The target is 4a-hydroxytetrahydrobiopterin dehydratase from Penicillium: MNCLTSMHLCARHLSKRPFTRLPKLQAPAFPLRQFPRMASSAFQFAEGEDAQQLTRDADALLQQGWAQDGDGMGVTKTFHFKSYFKAVAFVNMIAAESASKKHHPTMTVRIGSVDVHWTTHRPRGFTQKDVTMAQHCDRGADLMGTVDPGQGLKCGPTV

The starting design is an 83-residue minibinder: DSDEESEIDYEFEDSNGKITEMVFRPEIIEEDGVEILRITIDVGGMILIMEIPLEDLESREDLKEFIAAALQRAISMLKFLQQ

Predicted starting complex, target first:
């Protein structure tokens, strides 16, 4: 049975219209080997946000292991799991809440980890929605049972 | 080394007439000398990236399973967005 045939029947093919309106891919590089910016909360808040409250909330996220992204307009965090099933369950929890709140992340799934990035595109910048969703991620990770960084699933033992 | 022209774009319409777009873009990238298959899936603005080193895809069956997993995640995301 070929899954590609089923997708053709369920979806309209629009591959003739390339679409490059916004940055296609926000794959922020959050390399663990680079030094994070230790500047005094240099977040770029979106227009209309309560900057004083958002600064406090952003600082709380940083204390919970979130890191500022390269633009200062978002936050990133890597969640480590001992099993693939827990990582998939975590992704599903985030996706469901993201759809419910109409605020969407970028999630990168690798062996033993899930990277999550929150930022707001309209208005562009860091928003309370990003804070709320990051907090949801932390609660979801607690329910799934994460491990500390470096203790997650790896490709093999280092003997 | 080729880029962007390998993506596949779909539209899905739900029972309320809401249209959700899905983009499925496979590509090969290199990180620290390791070739990685990256599949980027954009479903209505929710972005999922799945990455696996090419050396971990030891057979055609491994590749099929990785692609099937990506499609299963895309379908799950689409279902959440449609309800």
């Amino acid at each position: 049975m070929n899954c590609l045939t089923s997708m053709h029947l369920c979806a309209r093919h629009l591959s003739k219209r390339p679409f490059t309106r916004l940055p296609k891919l926000q794959a922020p590089a959050f390399p663990l080997r680079q030094f994070p910016r230790m500047a005094s909360s240099a977040f770029q808040f979106a227009e209309g946000e309560d900057a004083q409250q958002l600064t406090r909330d952003a600082d709380a996220l940083l204390q919970q292991g979130w890191a500022q992204d390269g633009d200062g307009m978002g936050v990133t965090k890597t969640f480590h799991f001992k099993s693939y099933f827990k990582a998939v369950a975590f992704v599903n929890m985030i996706a469901a809440e993201s759809a419910s709140k109409k605020h969407h992340p970028t999630m990168t799934v690798r062996i033993g980890s899930v990277d999550v990035h929150w930022t707001t595109h309209r208005p562009r910048g860091f928003t309370q929605k990003d804070v709320t969703m990051a907090q949801h991620c932390d609660r979801g990770a607690d329910l799934m049972g994460t491990v500390d960084p470096g203790q997650g699933l790896k490709c093999g033992p280092t003997v | 080394d080729s880029d962007e022209e390998s993506e596949i774009d779909y539209e899905f319409e739900d029972s309320n007439g809401k249209i959700t777009e899905m983009v499925f873009r496979p590509e090969i990238i290199e990180e620290d000398g390791v070739e990685i298959l990256r599949i980027t899936i954009d479903v209505g603005g929710m972005i999922l990236i799945m990455e696996i080193p090419l050396e971990d895809l030891e057979s055609r069956e491994d590749l099929k399973e990785f692609i099937a997993a990506a499609l299963q995640r895309a379908i799950s995301m689409l279902k959440f967005l449609q309800q």

The site on the target combines a strand, T106 to R110, its flanking loop residues, and a helical face running from Y84 to A99. At the start, binder strand 4 pairs with the target strand, binder helix 1 lies against the helical face, and several binder residues touch the target's N-terminal region.

Each design mutates the best one so far, called the parent. All structures and outcomes are computed: an interface score from a structure prediction model judges each design, and nothing is assayed.

## Design 1: I49L

Binder I49, on strand 4, makes backbone hydrogen bonds with target M107 and V109 and rests against T108. With leucine here, predicted binding is greatly reduced, and the binder cannot be placed with confidence. Isoleucine branches at its beta carbon and favors strands more than leucine does, so it may help hold the backbone in shape for pairing.

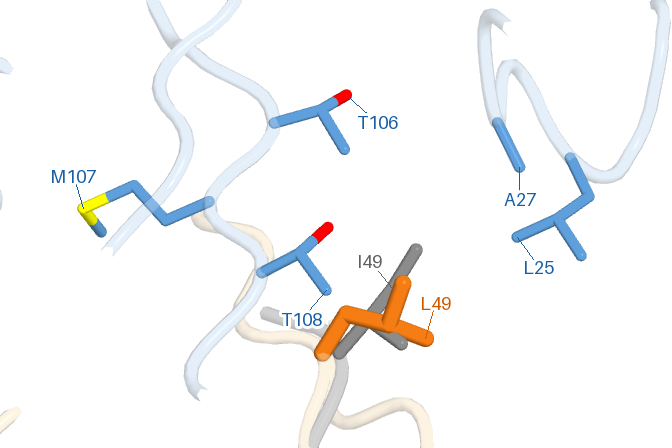
I49L laid onto the parent's pose near target T106, M107 and T108, with the old side chain gray, the new one orange and target residues blue. Throughout, dashed lines are the polar contacts of just the one model drawn; some don't hold up in repeat predictions, and the text doesn't count them.

## Design 2: L48D

The neighboring binder residue, L48, packs against target M107. The aspartate design ranks far worse and yields no reliable pose. A likely reason is the cost of stripping water from a charged group to set it against a nonpolar methionine.

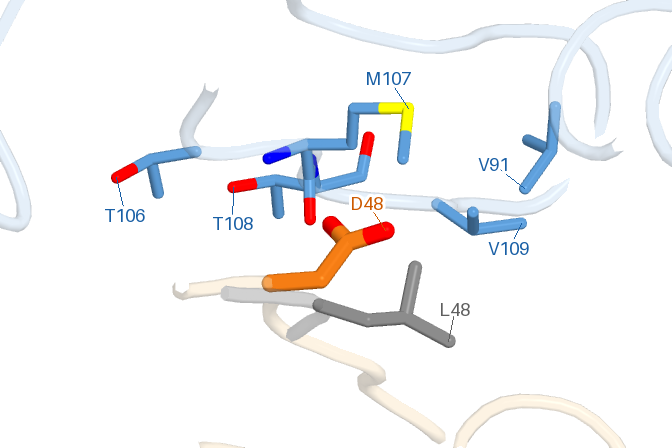
L48D laid onto the parent's pose, near target V91, M107 and V109.

## Design 3: L71K

On binder helix 1, L71 touches target M7. Lysine leaves predicted binding essentially unchanged, and the mutation is not kept. The pose shifts and K71 finds no lasting partner, which suggests that this contact with M7 contributes little.

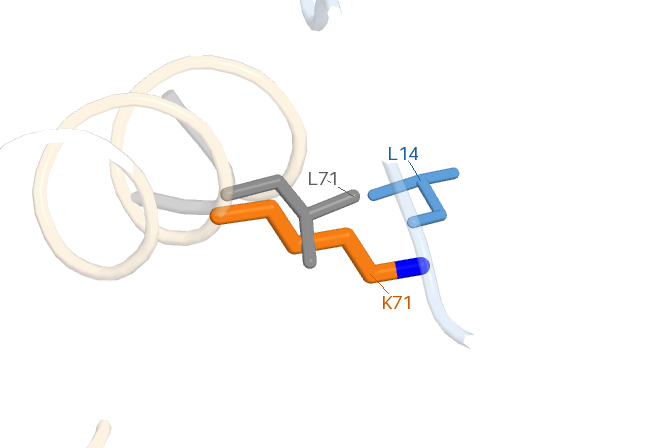
L71K near target L14, with the parent laid onto the new pose.

## Design 4: M22L

M22, on binder strand 2, only grazes target M7. The leucine design is far inferior by the score, with no dependable placement on the target. So faint a contact does not explain the loss, though a branched side chain might disturb the binder's own packing.

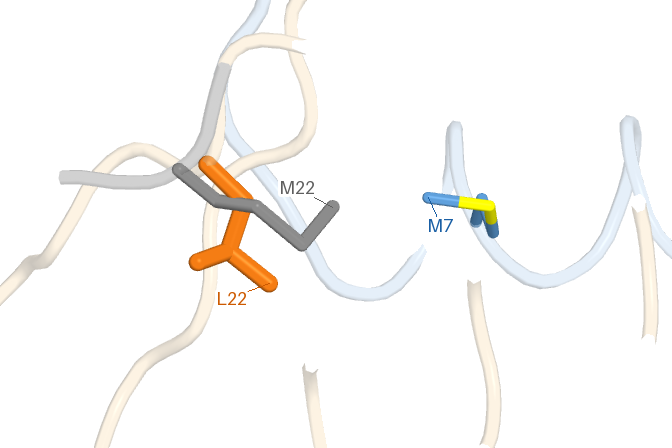
M22L laid onto the parent's pose, beside target M7.

## Design 5: E21D

Also on binder strand 2, E21 has no consistent contact with the target. Aspartate, with the same charge on a shorter side chain, improves predicted binding, and E21D is carried forward. The pose shifts, but D21 gains no steady partner, so its contacts leave the improvement unexplained.

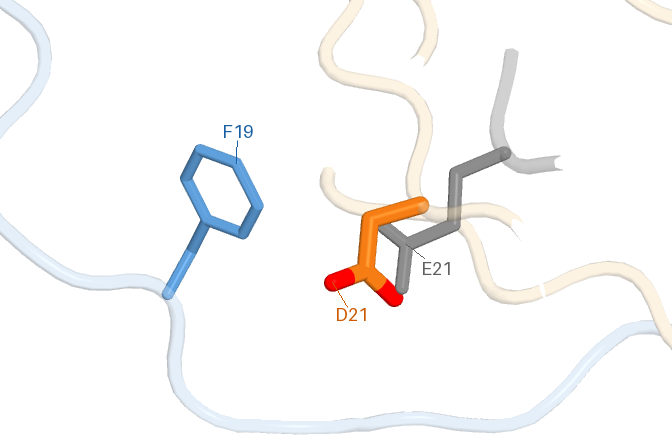
E21D, with target F19.

## Design 6: E65Y

Binder E65, on helix 1, brushes target N2. With tyrosine, the design is expected to be a much weaker binder than its parent. Y65 makes no steady contact, the binder moves, and binder R73 loses its hydrogen bond to target N92. The harm may therefore be indirect, arising further along the helix.

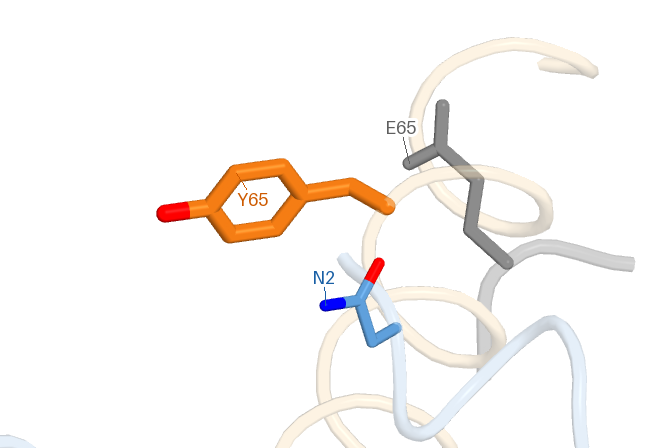
E65Y, with target N2.

## Design 7: F80Y

Near the end of binder helix 1, F80 lies on target N92, A95 and A96. Tyrosine ranks about the same, so the parent stays. Although the pose shifts, Y80 covers the same three residues. The ring probably does the packing, with the hydroxyl adding little.

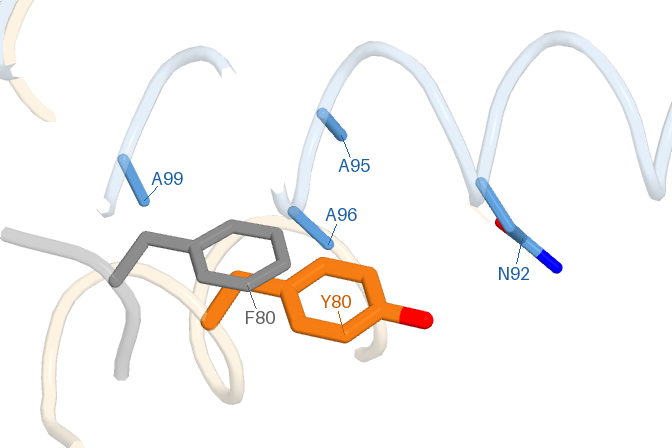
F80Y, with target N92, A95, A96 and A99.

## Design 8: R73W

R73, on binder helix 1, leans on target V88 and hydrogen-bonds to N92. Tryptophan sharply reduces predicted binding. W73 still bonds to N92 but packs against target V91 in an altered pose. Binder L48 gains target V109 and binder M77 gains A95, while binder M46 loses A99 and binder F80 loses N92 and A95. The rigid ring seems to force a rearrangement whose new contacts do not repay the lost ones.

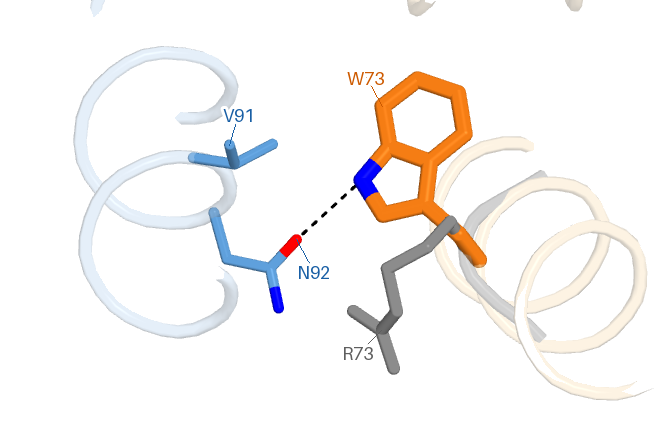
R73W near target V91 and N92, with the parent laid onto the new pose.

## Design 9: D9E

D9, on binder strand 1, has no regular partner on the target. Lengthening it to glutamate gives a design that ranks far worse. E9 reaches target R17 and forms a salt bridge as the pose changes. That ion pair may draw the binder into a poorer arrangement; an added contact need not improve the whole interface.

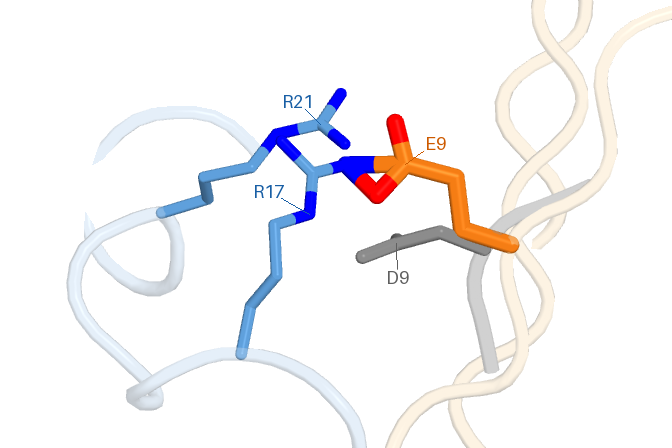
D9E near target R17 and R21, with the parent laid onto the new pose.

## Design 10: G45M

Binder G45, in the loop before strand 4, lightly touches target H104 and P105. Predicted binding is greatly reduced with methionine, and the binder's position becomes uncertain. Glycine may permit a turn that other residues resist, or there may be no room for a long side chain.

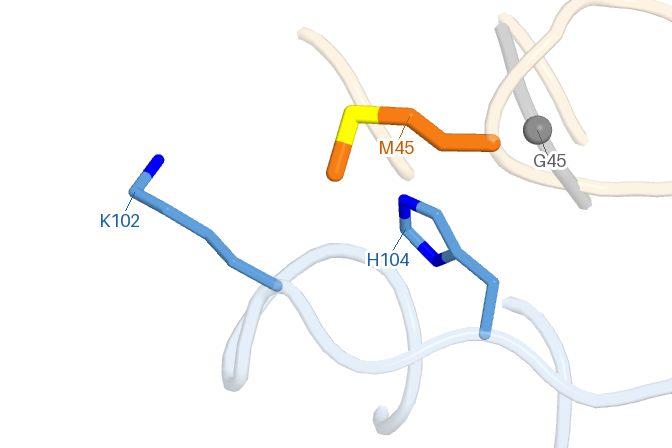
G45M laid onto the parent's pose, near target K102 and H104.

## Design 11: Y10K

Y10, on binder strand 1, touches target M7 and A11 in the starting design but has no stable contact in the current parent. The lysine design is superior by the score, and Y10K joins E21D. The pose shifts without K10 engaging the target, so no direct contact accounts for the gain. A charged side chain may simply suit this position if it faces water.

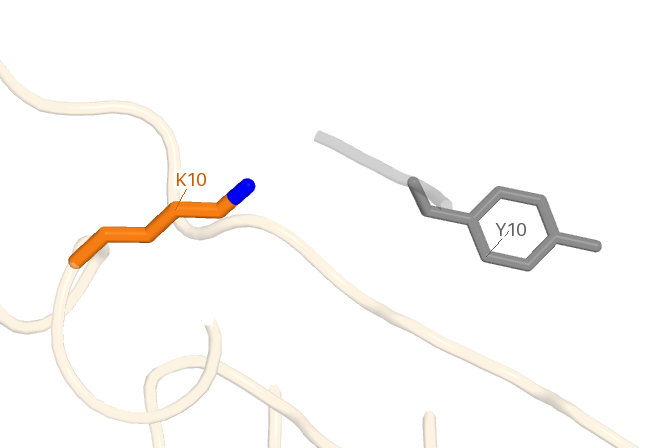
Y10K, with the parent laid onto the new pose and no target residue close enough to draw.

## Design 12: F80I

In this parent, binder F80 sits over target A95 and A96. Predicted binding is about the same with isoleucine, which is not carried forward. In the shifted pose I80 keeps only A95, and binder M46 loses target A99. Taken with F80Y, this suggests that the position accepts various bulky, largely nonpolar side chains and does not require a ring.

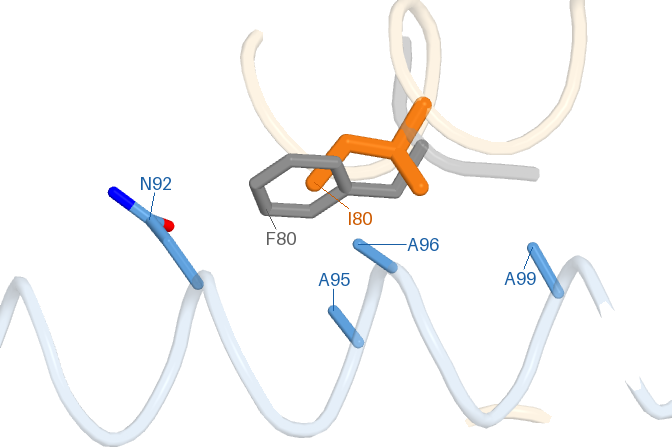
F80I, with target N92, A95, A96 and A99.

## Design 13: E51T

On binder strand 4, E51 contacts target T108, pairs its backbone with V109 and forms a salt bridge with R110. Threonine ranks far worse, and no trustworthy pose emerges. It suits strands well but is short and uncharged, so losing the salt bridge is the likely cause.

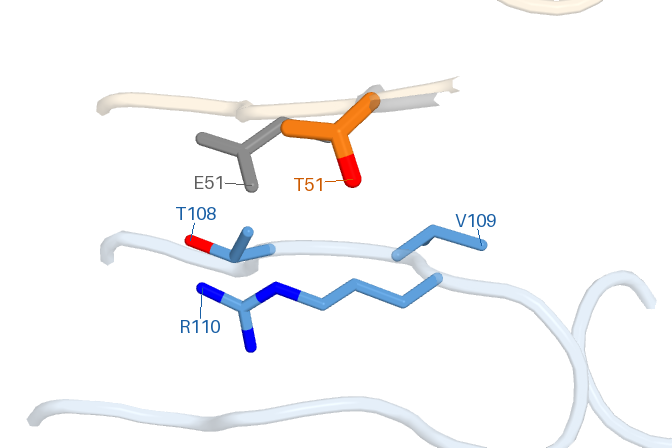
E51T laid onto the parent's pose, near target T108, V109 and R110.

## Design 14: A69E

A69, on binder helix 1, only just reaches target Y84. With glutamate, the design is expected to be a stronger binder, and it becomes the parent. The pose adjusts and E69 packs against Y84. The longer side chain probably spans a gap that alanine leaves open, while its charged tip could remain in water.

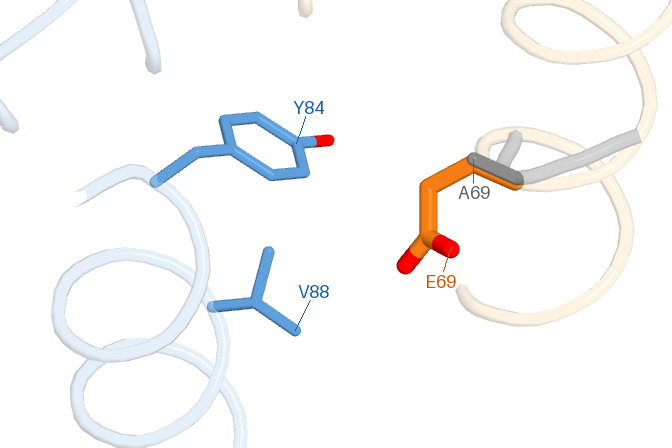
A69E near target Y84 and V88, with the previous parent laid onto the new pose.

## Design 15: K64L

Earlier on the same binder helix, K64 makes no persistent target contact. The leucine design is much inferior by the score. The pose moves, and L64 has no steady partner either, so the contacts offer no explanation. Lysine might help stabilize the binder through nearby acidic residues.

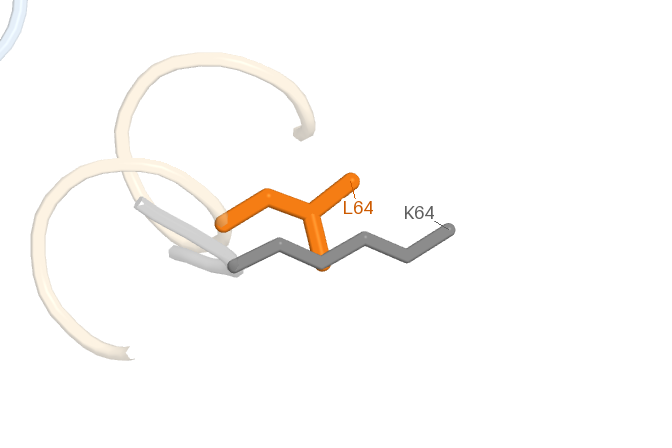
K64L, with the parent laid onto the new pose and no target residue close enough to draw.

## Design 16: L48F

Binder L48, on strand 4, now nestles against both target V91 and M107. Phenylalanine greatly reduces predicted binding, and the parent stays. The binder shifts, and F48 retains V91 but loses M107. Since aspartate also fares badly here, the position appears to need leucine's size and shape as well as its nonpolar character.

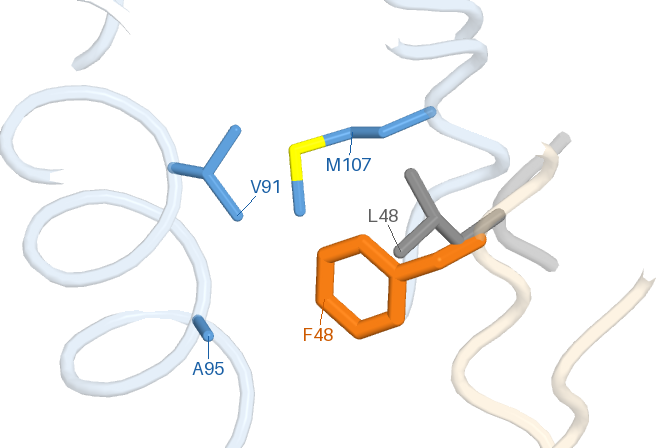
L48F near target V91, A95 and M107, with the parent laid onto the new pose.

## What the target wants

The best design carries E21D/Y10K/A69E, ranks far better than the start and has a confidently predicted interface: DSDEESEIDKEFEDSNGKITDMVFRPEIIEEDGVEILRITIDVGGMILIMEIPLEDLESREDLKEFIAEALQRAISMLKFLQQ

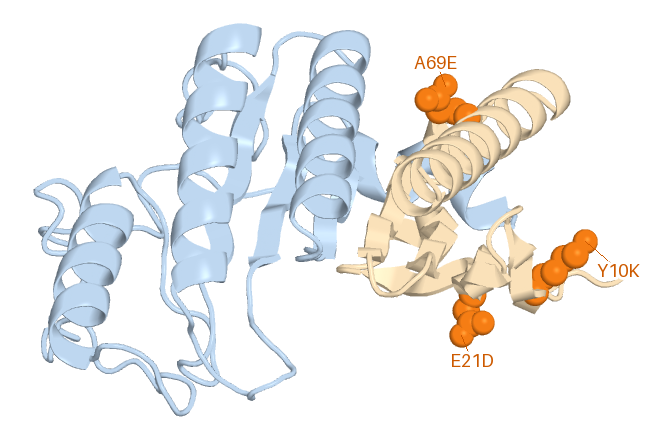
The final complex, with the target pale blue, the binder pale orange and the side chains of E21D/Y10K/A69E as orange spheres.

The predictions favor a binder strand that pairs with the target's, using the backbone of binder I47, I49 and E51 to bond with target P105, M107 and V109. Along this stretch of the binder they prefer glycine in the loop at 45, leucine at 48 against target V91 and M107, beta-branched isoleucine at 49, and an acidic side chain at 51 that reaches target R110. Binder M46 covers target A95, S98, A99 and H104, and binder I52 meets target I111, though neither is tested by mutation.

On the binder helix, the predictions favor glutamate over alanine at 69 beside target Y84, and arginine at 73 against target V88 and N92. Position 80 accepts phenylalanine, tyrosine or isoleucine over target A95, while binder L81 rests on target A99. Away from direct contact, binder D21 and K10 are preferred, and the final interface includes no steady contact with the target's N-terminal region.

The changes to avoid, by these predictions, are aspartate or a bulky ring at binder position 48, leucine at 49, loss of the charge at 51, a long side chain at 45 and tryptophan at 73. Residues with little or no target contact also call for care, since M22L, E65Y, D9E and K64L each greatly reduce predicted binding.